Binding a nanobody to ribosomal protein uS10

How do you hold a surface that is partly greasy side chains and partly bare backbone? That is the problem at this site on the small ribosomal subunit protein uS10, where a helix lies beside a strand. Hydrophobic groups gain from being covered, while polar groups need new partners for the water they give up.

Here is the target: MKLRIFFKSFDKQKINFISQNLRKFLITKNYSVSGIIALPIKIKKFCVLRSPHVNKDSREHLEIRSYKQFMDVTTESLAIFNALLNFQIPAEVASSIKIL

And here is our starting nanobody: QVQLQESGGGLVQAGGSLRLSCAASGRTDSIILTGWYRQAPGKEREFVATINRGDTPIYADSVKGRFTISRDNAKNTVYLQMNSLKPEDTAVYYCAAMLGSDDNIISFEESEYDYWGQGTQVTVSS

In silico complex, binder last:
């Protein structure tokens, strides 16, 4: 059985920290874990007026950066899900698991 | 736009059984993961069980072997069969759904679930 664990965050430093720590945790538990793959950064851009009652030349450009990473785990045991349940992930990082 | 309604809660003696239902309405064809969470008084909400559209069930250690999650696609309903109930199972039980297109996704993160029900009270007396 092969699992792909995804991480998503708006915080680049936290996603790197959490993904690396989970990988180390799983290696300590003797799971077969791949390297961490960083997916292309998603950027959502906004254009807003700085002052809506002034001319349109005072526009501002804002962006939100979304970071995604994954790693693969190969195991024959469903115990991996309970290990993942017991790993604490901060609110700034979202995770999900795909069964390959 | 999905609405979730839990039902089947109530008062039961320790060792007894209850079956919770999570009925989904609206755009239910986009639901790929349905989970159960519970919150005891004064405690944080905790994961109980989840089942994806690929029919992979996952359980918290505290309920494994006693609780069974299942789906009825015809009724757009997910069930939680709770057997061998203990006083520590007393909580408000919430149903949650994740939308998507991939049948094989699993998540334990509350933030990944897009819609939540109102909750149903389960009380287990000793």
């Amino acid at each position: 059985m092969k699992l792909r664990i995804f991480f998503k965050s708006f915080d680049k430093q936290k996603i790197n920290f959490i993904s690396q720590n989970l990988r180390k945790f799983l290696i300590t538990k003797n799971y077969s874990v791949s390297g961490i793959i960083a997916l292309p950064i998603k950027i959502k851009k906004f254009c807003v007026l700085r002052s809506p009652h002034v001319n349109k030349d005072s526009r501002e450009h804002l962006e939100i950066r979304s970071y995604k990473q994954f790693m693969d785990v190969t195991t024959e045991s469903l115990a991996i899900f309970n290990a993942l349940l017991n790993f604490q992930i901060p609110a700034e990082v979202a995770s999900s698991i795909k069964i390959l | 736009q999905v609405q979730l309604q839990e039902s089947g809660g109530g008062l039961v003696q320790a060792g007894g059984s209850l079956r919770l239902s999570c009925a989904a309405s609206g755009r239910t064809d986009s639901i790929i993961l349905t989970g159960w969470y519970r919150q005891a008084p004064g405690k944080e909400r905790e994961f109980v069980a989840t089942i994806n559209r690929g029919d992979t069930p996952i359980y918290a250690d505290s309920v494994k072997g006693r609780f069974t999650i299942s789906r009825d696609n015809a009724k757009n309903t997910v069930y939680l069969q709770m057997n061998s109930l203990k006083p520590e199972d007393t909580a408000v039980y919430y149903c949650a759904a994740m939308l998507g297109s991939d049948d094989n996704i699993i998540s334990f993160e509350e933030s990944e679930y897009d819609y939540w029900g109102q909750g149903t009270q389960v009380t287990v007396s000793s």

The structures and binding effects are all computed, and it would take experiments to confirm them. Residues are numbered sequentially along each chain, without an antibody scheme. Every mutation is in the binder, and each variant is built on the best design so far, the incumbent.

1. We begin with I58M+F108W. I58, in CDR2, rests against target F81, while F108, in CDR3, touches target F81, L85 and I97. Set against the incumbent, this variant's predicted affinity comes out far behind, and no reliable bound structure emerges. Crowding around target F81 is plausible, but either mutation could be responsible.

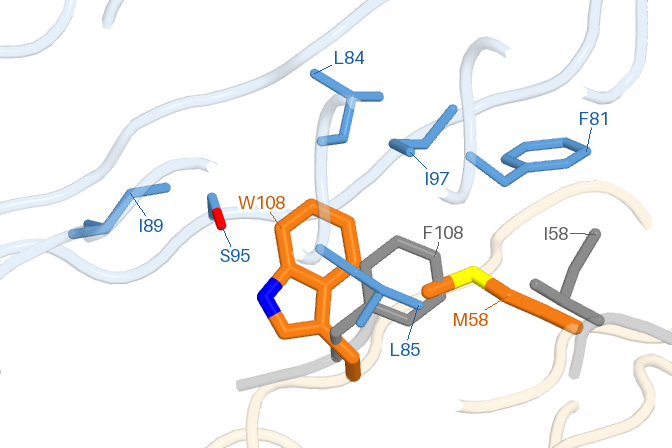
I58M+F108W near target F81, L85 and I97, with old side chains gray, new ones orange and target residues blue. The close-ups each come from a single predicted structure, whose polar contacts are dashed; the description keeps to bonds found in a majority of the models.

2. Binder S107, in CDR3, lies against target S96 and hydrogen-bonds to the backbone of target S95. Introduce S107N and what you get is a large decline in predicted binding. The binder cannot be placed with confidence; perhaps asparagine is too bulky this close to the strand.

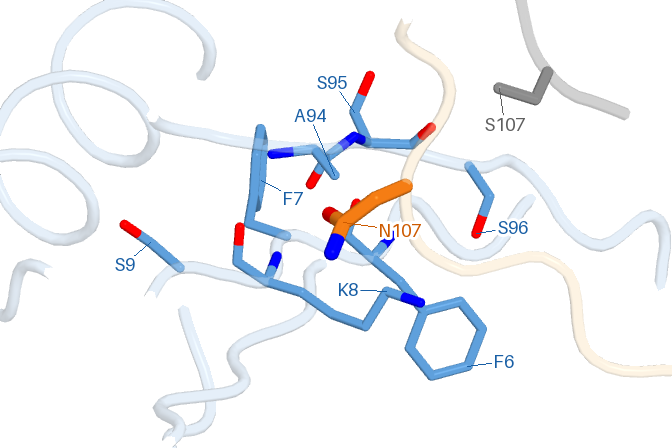
S107N laid onto the earlier design's pose, near target S95 and S96.

3. Next is F108H+S111W, changing the ring that meets target F81, L85 and I97, and a CDR3 serine that grazes target A94. Predicted affinity for the target: much worse. With no trustworthy complex, we can suspect either histidine's polarity or tryptophan's bulk.

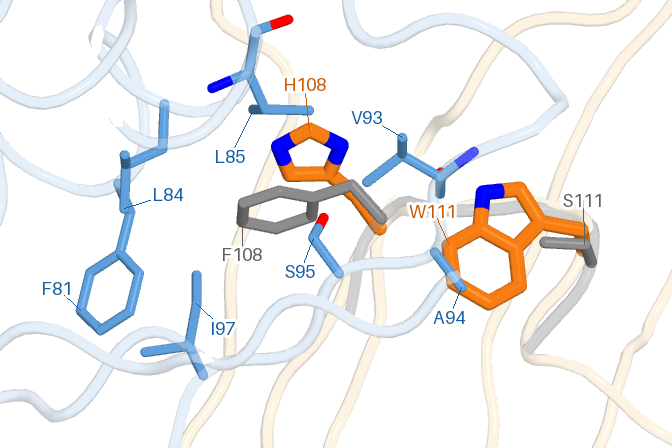
F108H+S111W laid onto the earlier design's pose, near target F81, L85, A94 and I97.

4. Binder E109, in CDR3, touches target S95 and hydrogen-bonds to it. When E109Q is applied, binding is predicted to strengthen greatly. Glutamine hydrogen-bonds to the backbone of target V93 and S95 and sits against A94 and S95. The likely reason is that its amide can donate hydrogen bonds to backbone carbonyls, which a charged glutamate cannot, and is easier to take out of water. This becomes the incumbent.

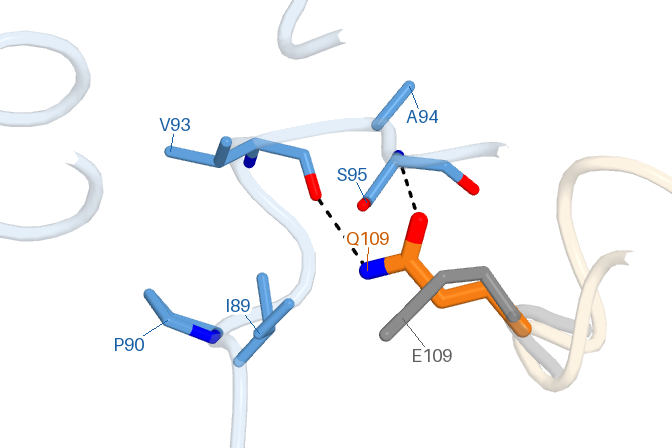
E109Q beside target V93, A94 and S95.

5. Further along CDR3, E112 only brushes target A94 and S95. Once E112L is introduced, the modelled interaction persists essentially unaltered. Leucine makes the same glancing contacts, and binder Q109 no longer packs against target S95. The charge here seems dispensable, but we keep the incumbent.

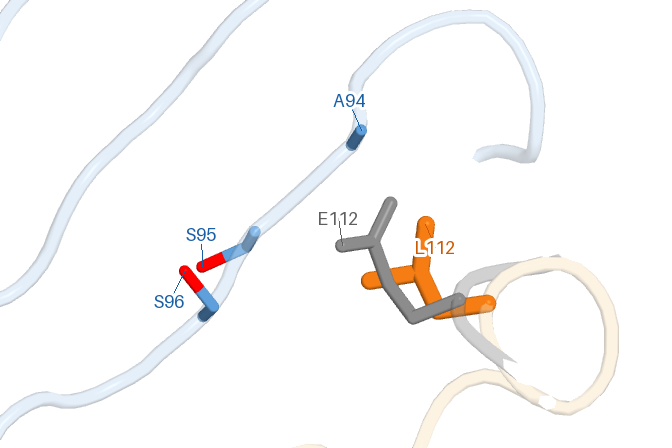
E112L beside target A94, S95 and S96.

6. Now we change binder F108 alone, the ring against target F81, L85 and I97. As a result of F108V, much of the predicted affinity is lost. No convincing complex remains. Valine is hydrophobic too, but probably too short to span helix and strand.

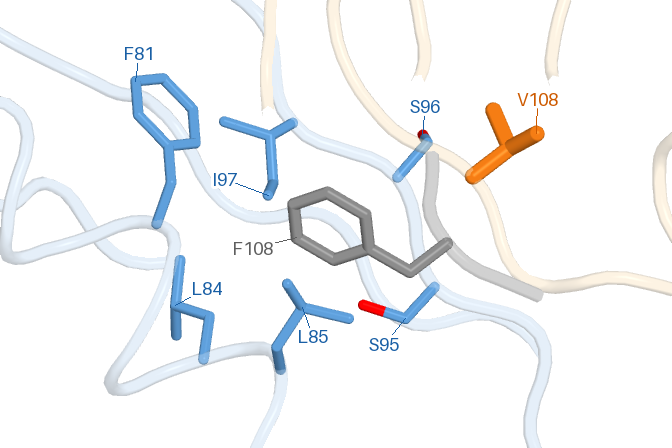
F108V laid onto the earlier design's pose, near target F81, L85 and I97.

7. N104, in CDR3, leans on target I99, and their backbones share a hydrogen bond. The computed affinity of N104S comes out far behind the incumbent's, with no dependable binding geometry. Serine has the same backbone groups, so the asparagine side chain may matter for packing or loop shape.

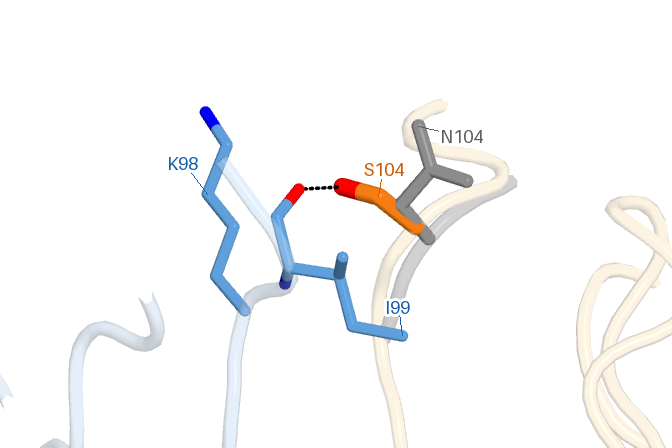
N104S beside target K98 and I99.

8. Its neighbour in the loop, I105, lies along target K98. Introduce I105D and you get a steep decline in predicted binding. You might expect an acid to suit a lysine, but the binder finds no clear placement. Isoleucine probably uses the lysine's hydrocarbon stem, which aspartate would cover poorly.

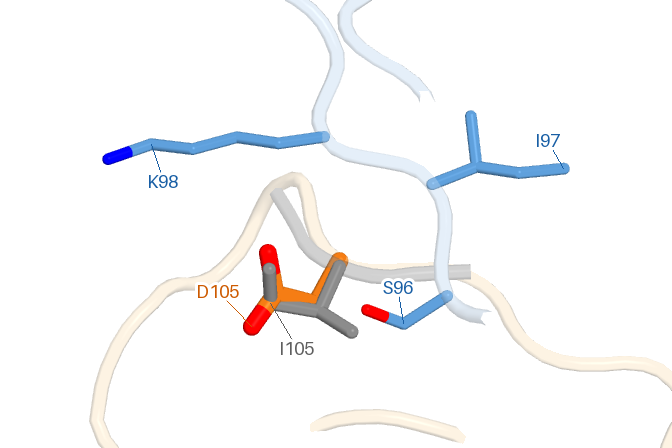
I105D beside target S96, I97 and K98.

9. Q109F replaces the glutamine that bonds to the backbone of target V93 and S95. Expected affinity: sharply reduced. The bound arrangement is uncertain, but a phenyl ring cannot make those hydrogen bonds, which supports our reading of the amide.

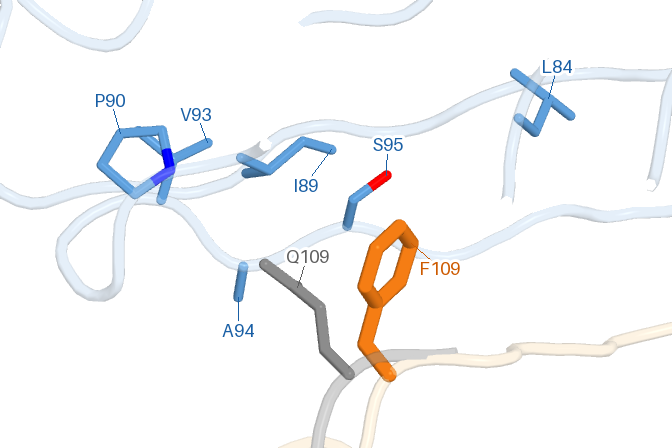
Q109F near target V93, A94 and S95.

10. Back to binder I105 and its contact with target K98. When I105W is applied, the modelled hold on the target weakens. Tryptophan reaches target F6, S96, I97 and K98, and binder I106 picks up target I99, but binder D102 loses its packing against target K98. The large ring may disturb its neighbours more than its extra contacts repay.

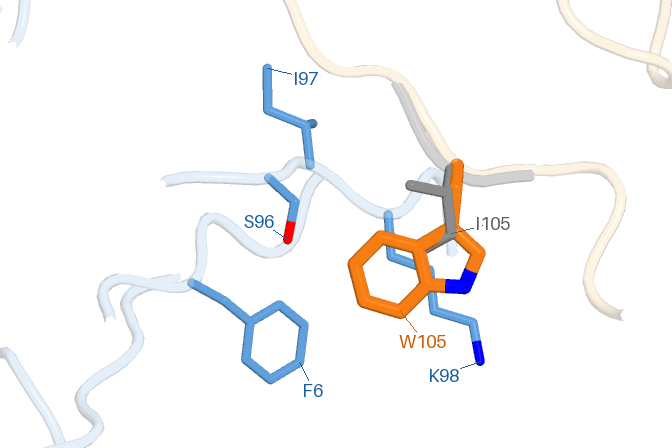
I105W among target F6, S96, I97 and K98.

11. Now I58V+E112Y. Binder I58 touches target F81, and binder E112 skims target A94 and S95. Once the pair is introduced, the predicted interaction strengthens. Valine still meets F81, and tyrosine lies across target A94, S95 and S96, although binder D102, S107 and Q109 each give up some packing. The ring's cover of the strand is an appealing explanation, but neither mutation is tested alone. Both go into the incumbent.

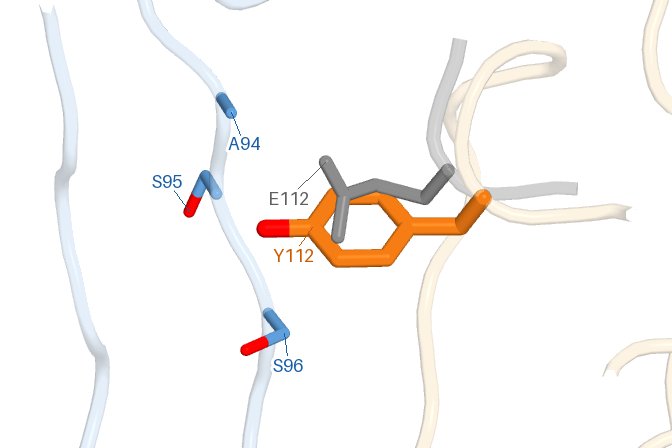
E112Y beside target A94, S95 and S96.

12. Take I105W+Y112L, replacing the isoleucine on target K98 and the tyrosine over target A94, S95 and S96. As a result, predicted affinity is lost. Tryptophan again spreads over target F6 and S96 through K98, while leucine hardly reaches the tyrosine's partners. Since I105W was unfavorable by itself, we cannot say what Y112L costs.

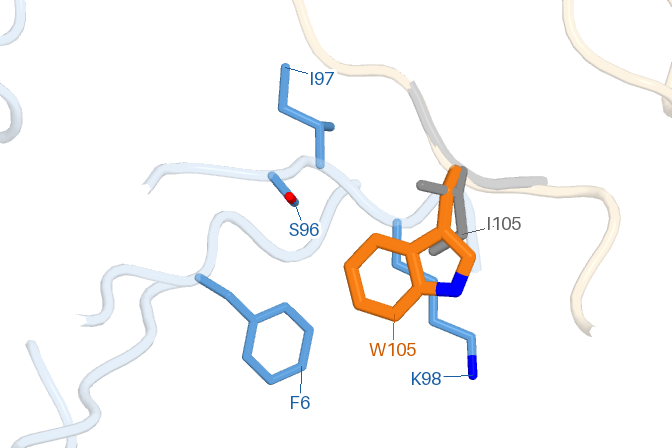
I105W, from the paired variant, near target F6, S96, I97 and K98.

13. S107A removes the binder hydroxyl that bonds to the backbone of target S95. This variant's computed affinity comes out ahead of the incumbent's. Alanine only grazes target S96, so its own contacts do not explain the gain. Perhaps a smaller side chain lets the loop settle, which would also fit the result with asparagine. We carry S107A forward.

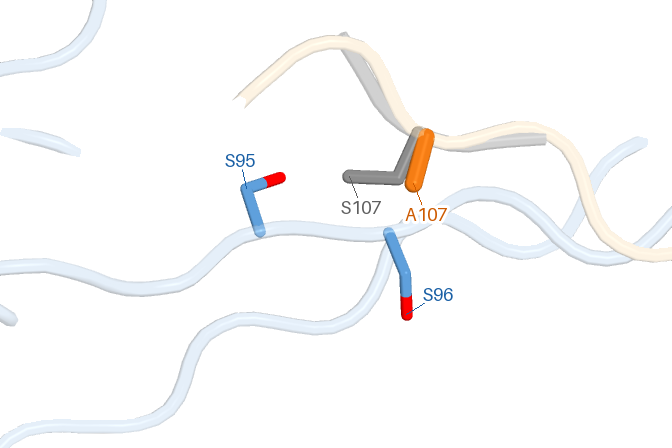
S107A beside target S95 and S96.

14. In this incumbent, D102 of CDR3 rests against target K98 and forms a salt bridge with it. Introduce D102F and predicted binding falls a long way. No credible bound structure results, and losing the charge pair is the simplest inference.

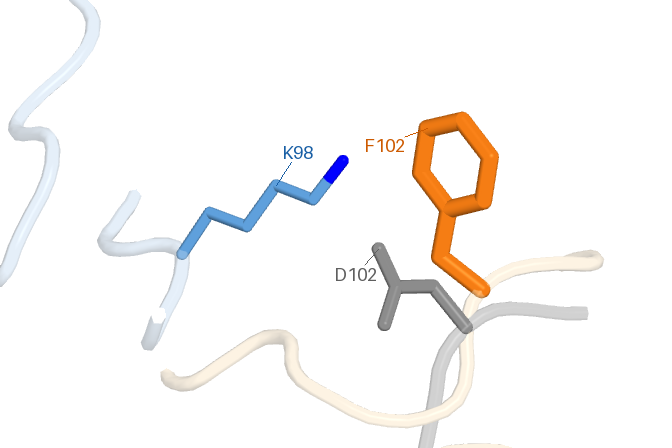
D102F beside target K98.

15. I105G strips away the binder side chain lying along target K98. Modelled affinity: worsened. Glycine makes only faint contact with target I97, although binder I106 gains target I99. Lost packing and a floppier loop could both contribute.

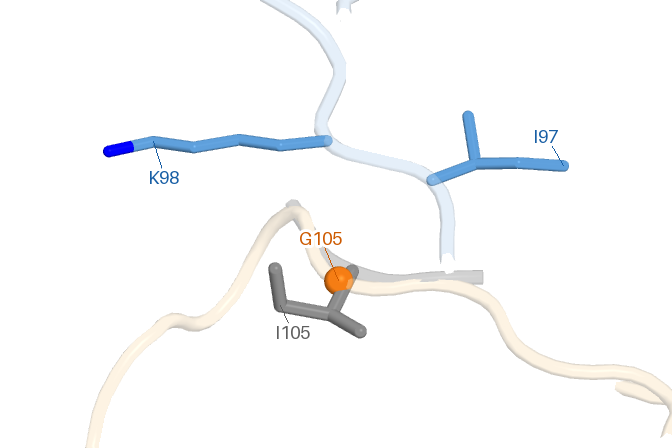
I105G beside target I97 and K98.

16. Consider A107S+F108Q. The alanine brushes target S96, and the phenylalanine sits on target F81, L85 and I97. When both mutations are applied, binding is expected to weaken severely, and the binder's position becomes uncertain. Serine reverses an earlier gain, and glutamine probably suits the hydrophobic patch poorly, so both may share the cost.

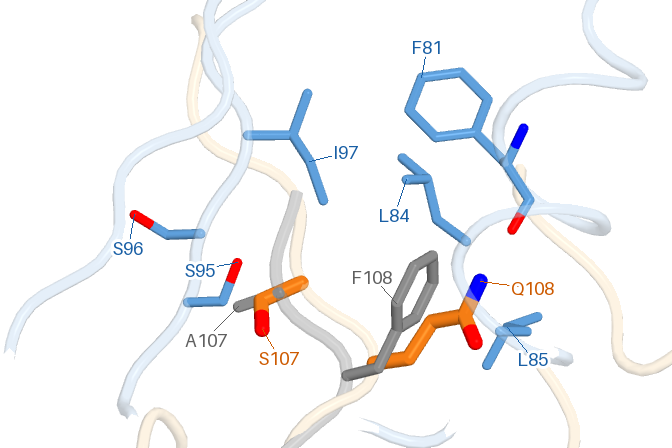
A107S+F108Q laid onto the earlier design's pose, near target F81, L85, S96 and I97.

The best design overall, then, carries I58V+S107A+E109Q+E112Y. It is predicted to bind far better than the start, and its interface is modelled with confidence.

Here is its sequence: QVQLQESGGGLVQAGGSLRLSCAASGRTDSIILTGWYRQAPGKEREFVATINRGDTPVYADSVKGRFTISRDNAKNTVYLQMNSLKPEDTAVYYCAAMLGSDDNIIAFQESYYDYWGQGTQVTVSS

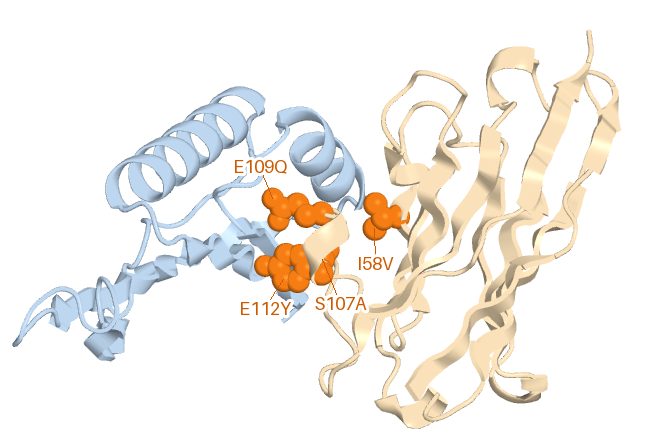
The final complex, with the target pale blue, the binder pale orange and side chains that differ from the start as orange spheres.

So what does this target want? At the hydrophobic patch of target F81, L85 and I97, the predictions favor phenylalanine at binder position 108, with binder F47, V58 and I106 packing alongside. Binder Y59, D61 and K64 hydrogen-bond to target N82, though no variant tests them.

Along the target strand, where binder N104 and I106 pair backbone to backbone, the predictions favor a binder with aspartate at 102, asparagine at 104, isoleucine at 105, a small alanine at 107 and glutamine's neutral amide at 109. Tyrosine at 112 is favored in company with valine at 58.

They argue against shrinking the ring at 108, adding bulk at 107, replacing the polar groups at 102 or 109 with phenylalanine, or putting an acid, a large ring or glycine at 105. On this surface, matching the local chemistry appears to count for more than simply adding contacts.